Mutating a nanobody against ribosomal protein uS11

Target, bacterial small ribosomal subunit protein uS11: MARPQRTRRDRRTARKEKKNVPTGQVHIHASFNNTIVTITDLQGNTLCWASSGSAGFKGSRKSTPFAGQLAAQSAAQTARADFNMREVDVFVKGPGPGRESSVRSVQAAGLIVRSITDITPLPHNGCRPPKKRRV

Starting binder, a 120-residue nanobody: QVQLQESGGGSVQAGGSLRLSCVASGSISRFNRMDWYRQAPGKQRELVAGIWRIGVTNYGDFVKGRFTISRDNAKNTVYLQMDSLKPEDTAVYYCAASRNPRAGGGMDYWGHGTQVTVSS

The site on the target spans a helix (Arg99, Glu100, Val103, Arg104, Gln107), strand residues (Val92, Ser115, Ile116, Thr117) and a loop (Val113, Arg114). At the start, the binder's Asn32 in CDR1 hydrogen-bonds to the backbone of target Ile116. In CDR2, Trp52 lies against the target's Arg114, Ser115 and Ile116, Ile54 against Ile116, and Val56 against Val103 and Ile116.

All structures and binding effects here come from computation, not experiment. Residues are numbered sequentially along each chain, not by an antibody scheme. Each candidate is made from and compared with the incumbent, the best design so far.

1. Bearing threonine in place of Val56, the binder is predicted to bind less strongly. Valine rests against the target's Val103 and Ile116, whereas the candidate has no reliable pose. Threonine has nearly the same shape, so the likely cost is a hydroxyl placed against nonpolar side chains.

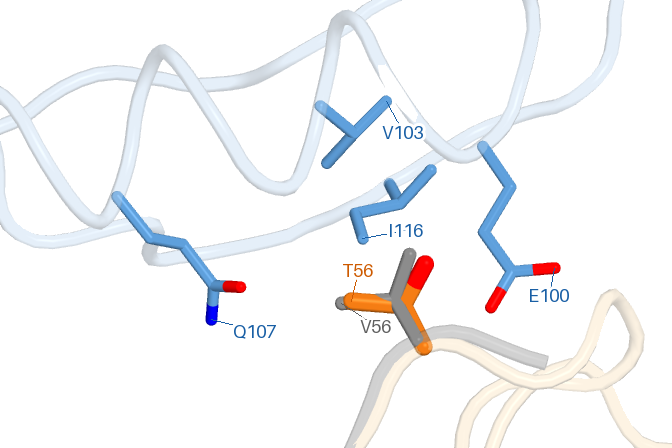
Threonine in place of Val56, overlaid on the incumbent's pose near target Val103 and Ile116, with the old side chain gray, the new one orange and target residues blue. In every panel, a dashed line is a polar contact in that particular model; the text counts only contacts that most of the models share.

2. The sequence containing tyrosine in place of Trp52 is expected to bind more loosely. Tryptophan covers the target from Arg114 to Ile116, and with tyrosine the binder cannot be placed confidently. The smaller ring may cover too little of that stretch.

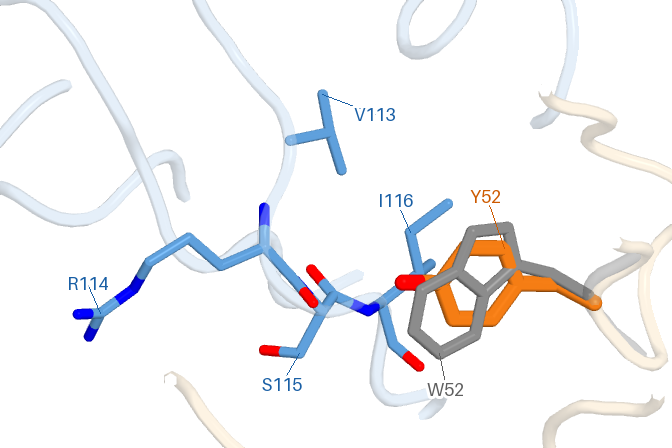
Tyrosine in place of Trp52, overlaid on the incumbent's pose beside target Val113 to Ile116.

3. Applied to the incumbent, arginine in place of Trp52 disfavors predicted binding. The pose is again uncertain. Arginine lacks the broad ring and would bring positive charge near target Arg114, both plausible drawbacks.

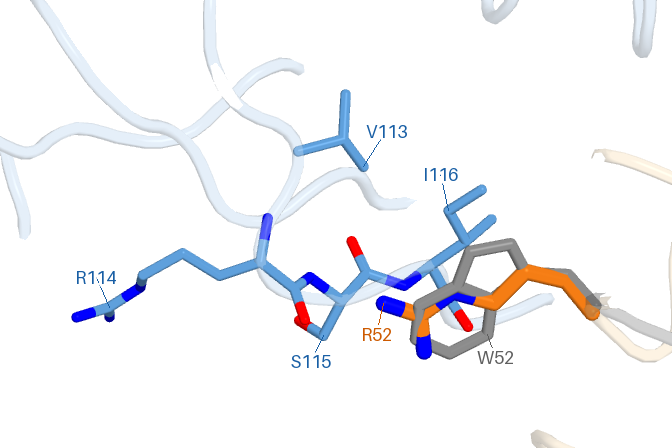
Arginine in place of Trp52, overlaid on the incumbent's pose beside target Val113 to Ile116.

4. With valine in place of Ile54, arginine in place of Gly55 and histidine in place of Val56, binding is presumably reduced. No dependable pose emerges. The mutations shrink one hydrophobic contact with target Ile116, make another polar, and add a long side chain where glycine only grazes target Glu100. Their effects cannot be separated.

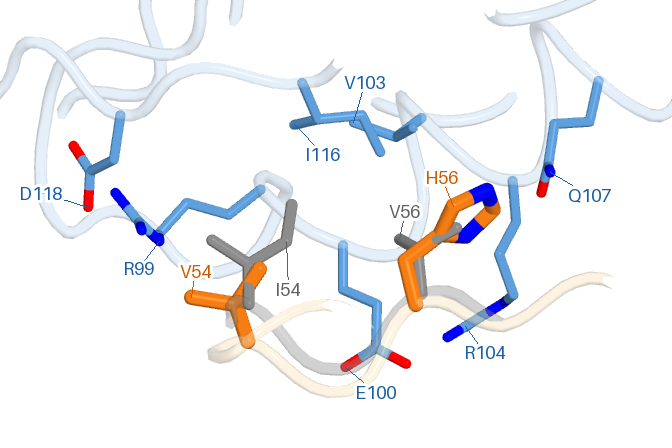
Valine in place of Ile54 and histidine in place of Val56, overlaid on the incumbent's pose near target Glu100, Val103 and Ile116.

5. Relative to the incumbent, serine in place of Val56 makes a poorer predicted binder, with no settled pose. Serine is both smaller and more polar than valine. Like threonine, it suggests that the target's Val103 and Ile116 need a hydrocarbon partner.

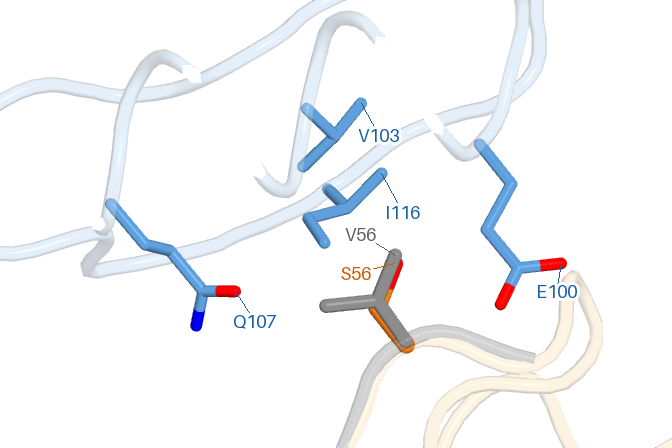
Serine in place of Val56, overlaid on the incumbent's pose near target Val103 and Ile116.

6. Bearing leucine in place of Ser29, glutamine in place of Thr57 and glycine in place of Ser98, the binder is predicted to bind more strongly. Thr57 only brushes target Gln107, whereas Gln57 hydrogen-bonds to it through its own backbone. The binder's Ala103, in CDR3, also gains a backbone-to-backbone hydrogen bond with target Arg114. Positions 29 and 98 make no lasting target contact before or after. No single mutation can take the credit, and all three pass into the new incumbent.

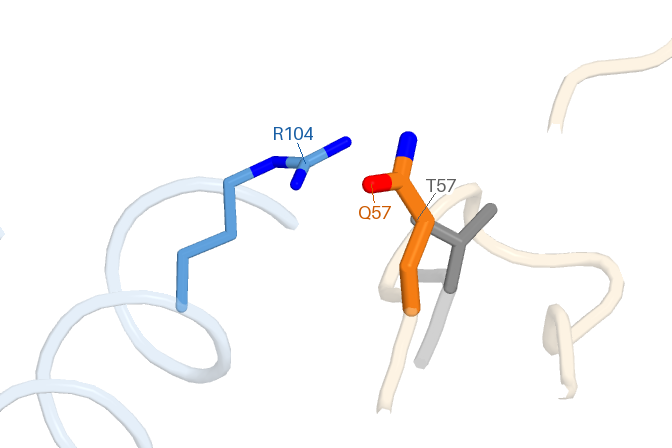
Glutamine in place of Thr57, shown with target Arg104.

7. The sequence containing glutamate in place of Asn32, isoleucine in place of Val56 and tyrosine in place of Asn58 is expected to bind more loosely. Its pose is unresolved. Glutamate lacks the amide with which Asn32 can donate a hydrogen bond to the backbone of target Ile116. Isoleucine may crowd target Val103, and tyrosine adds bulk where Asn58 hardly reaches target Gln107. Any of these could be responsible.

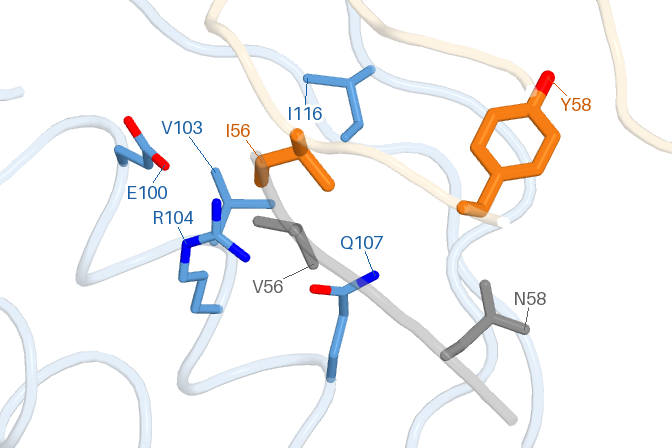
Isoleucine in place of Val56 and tyrosine in place of Asn58, near target Val103, Gln107 and Ile116.

8. Applied to the incumbent, phenylalanines in place of Ile54 and Val56, together with leucine in place of Ala103, strongly disfavor predicted binding. In the incumbent, Ile54 nestles against the target's Arg99, Glu100 and Ile116, Val56 sits alongside, and Ala103 bonds to the backbone of target Arg114. The candidate has no trustworthy pose. All three side chains grow, so crowding is plausible, though its location is unclear.

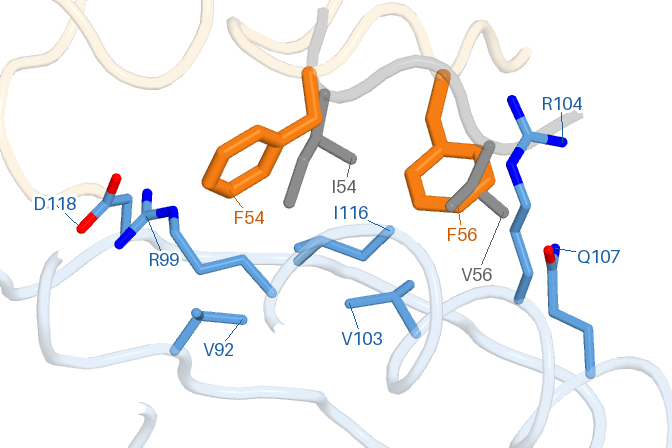
Phenylalanines in place of Ile54 and Val56, near target Val92, Arg99, Val103 and Ile116.

9. With serine in place of Asn100, binding is presumably much enhanced. The binder's Asn100 only skims target Ile116, and serine makes no stable contact, so the gain appears indirect. The neighboring Pro101 now forms a backbone-to-backbone hydrogen bond with target Ile116, Trp52 reaches target Val113, and Gln57 hydrogen-bonds to target Arg104. The binder's Arg102 loses a salt bridge to target Asp89. A smaller side chain may let CDR3 settle along the target strand. This candidate becomes the incumbent.

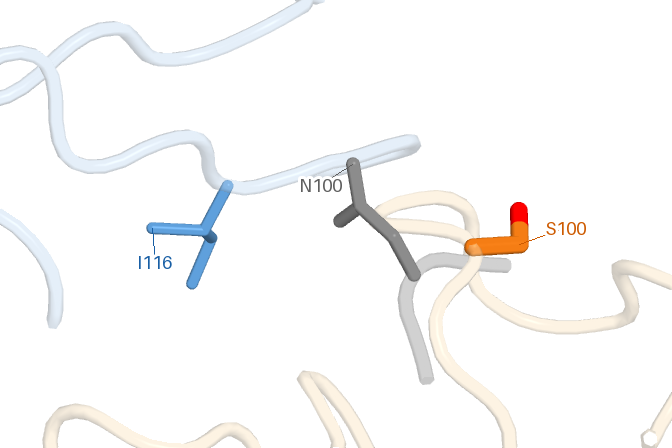
Serine in place of Asn100, shown with target Ile116.

10. Relative to the incumbent, tyrosine in place of Ala103 makes a far poorer predicted binder. The backbone hydrogen bond with target Arg114 survives and the ring adds packing against that residue, but the binder's Gln57 loses its bond to target Arg104. The ring may shift the binder, buying local contact at a cost elsewhere.

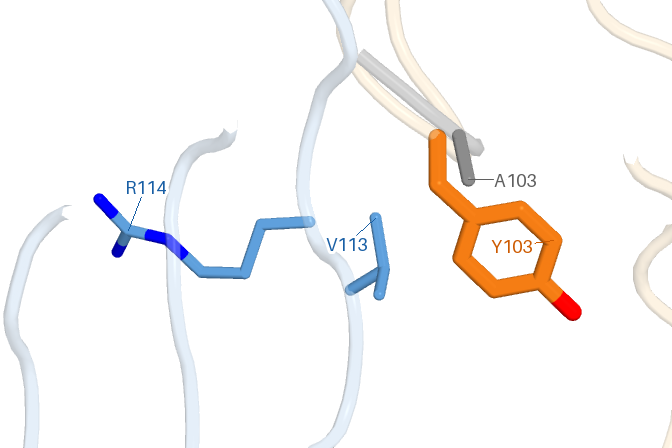
Tyrosine in place of Ala103, beside target Val113 and Arg114.

11. Bearing arginine in place of Asn32, the binder is predicted to bind much less strongly, and no clear pose is found. Asparagine's short amide reaches the backbone of target Ile116. Arginine can donate hydrogen bonds too, but is probably too long for this spot.

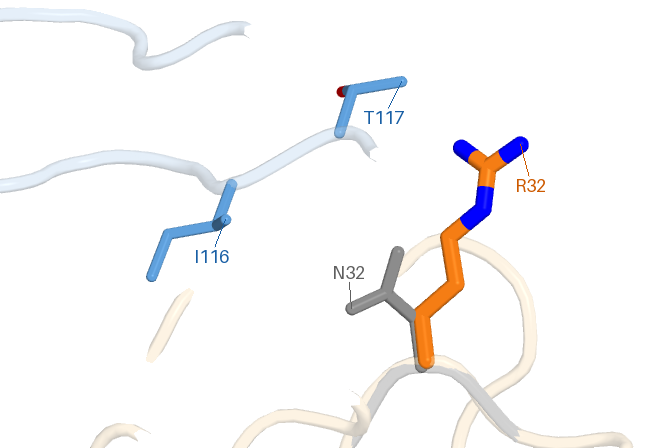
Arginine in place of Asn32, overlaid on the incumbent's pose near target Ile116 and Thr117.

12. The sequence containing asparagine in place of Gln57, tyrosine in place of Asn58 and tryptophan in place of Ala103 is expected to bind more loosely. Asn57 keeps the backbone bond to target Gln107 but loses the bond to target Arg104, perhaps because it is shorter. Tyr58, like Asn58, scarcely meets Gln107. Trp103 retains the backbone bond with target Arg114, leans on that residue, and adds a hydrogen bond to the backbone of target Val113. As in candidate 10, new contacts at binder position 103 accompany loss of the Arg104 bond, though here the blame cannot be assigned.

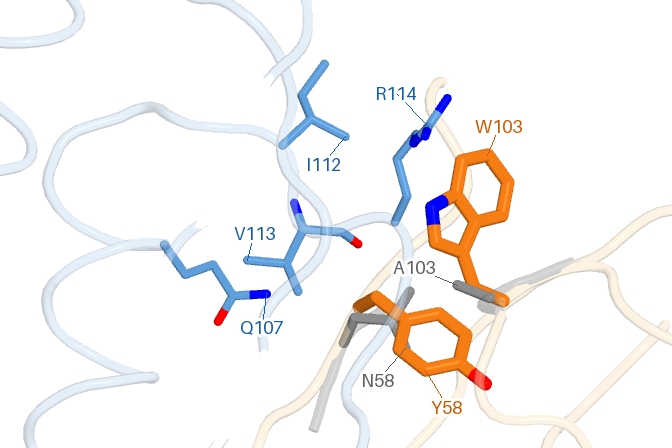
Tryptophan in place of Ala103 and tyrosine in place of Asn58, near target Gln107, Val113 and Arg114.

13. Applied to the incumbent, serine in place of Arg30 favors predicted binding. Neither residue touches the target consistently, so contacts do not explain the gain. Shedding a positive charge might help against this arginine-rich target, but that is conjecture. The mutation is carried forward.

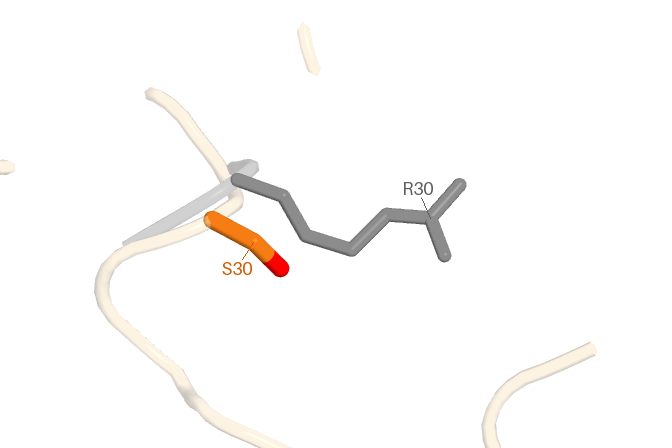
Serine in place of Arg30, with no target residue close enough to be drawn.

14. With isoleucine in place of Arg102, binding is presumably much reduced. The binder's arginine sits near the like charge of target Arg114, so replacing it might seem helpful. Yet isoleucine makes only glancing contact with the target's Arg114 and Ser115, and the binder's Ile54 loses its packing on target Val92. Arginine may support the loop's placement in a way the contacts do not reveal.

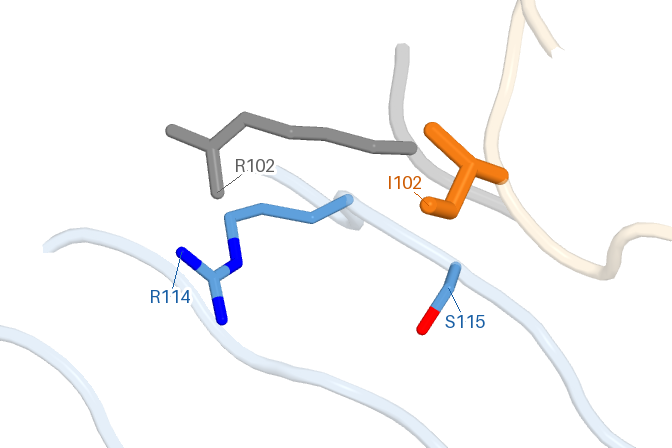
Isoleucine in place of Arg102, beside target Arg114 and Ser115.

15. Relative to the incumbent, tyrosine in place of Val56 makes a far poorer predicted binder, without a credible pose. The space against the target's Val103 and Ile116 is probably too tight for a ring. Together with threonine and serine, this points to a need for both small size and nonpolar character.

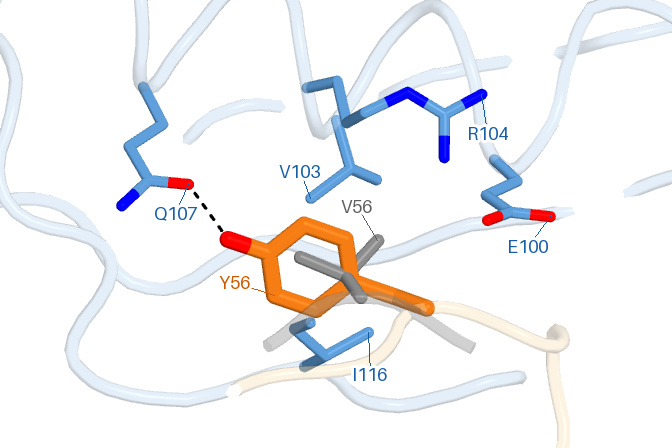
Tyrosine in place of Val56, overlaid on the incumbent's pose near target Val103, Gln107 and Ile116.

16. Bearing tyrosine in place of Trp52, the binder is predicted to bind much less strongly. Tryptophan now spans the target's Val113, Ser115 and Ile116, and tyrosine leaves the pose undetermined, as in candidate 2. Aromatic character alone seems insufficient in either background.

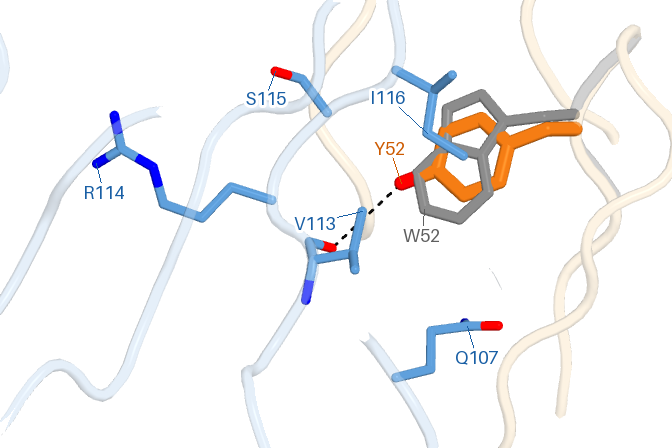
Tyrosine in place of Trp52, overlaid on the incumbent's pose near target Gln107 and Val113 to Ile116.

The best design overall is candidate 13, which carries Leu29, Ser30, Gln57, Gly98 and Ser100. It is predicted to bind far better than the start, with a confidently modelled interface.

Final sequence: QVQLQESGGGSVQAGGSLRLSCVASGSILSFNRMDWYRQAPGKQRELVAGIWRIGVQNYGDFVKGRFTISRDNAKNTVYLQMDSLKPEDTAVYYCAAGRSPRAGGGMDYWGHGTQVTVSS

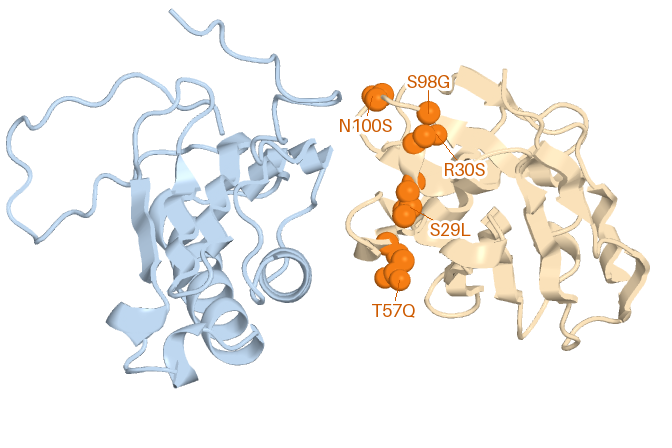
The whole final complex, with the target pale blue, the binder pale orange and side chains that differ from the start as orange spheres.

The predictions favor a binder that surrounds target Ile116 with closely fitted hydrophobic side chains. Trp52 supplies a broad ring over the target's Val113, Ser115 and Ile116. Ile54 lies against its Val92, Arg99, Glu100 and Ile116, and the small, nonpolar Val56 meets its Val103 and Ile116.

Hydrogen bonds frame this core. The binder's short Asn32 amide and Pro101 backbone engage the backbone of target Ile116, and its Ala103 pairs with the backbone of target Arg114. On the target helix, Arg104 bonds to the binder's Gln57 and Gly55 backbone, while Gln107 bonds to the Gln57 backbone. Away from direct contact, serine is favored at binder positions 30 and 100.

On the binder, the predictions argue against polar or bulky residues at 56, tyrosine or arginine at 52, long charged residues at 32 and large rings at 103. They also favor keeping Arg102 over isoleucine, despite the like charge nearby.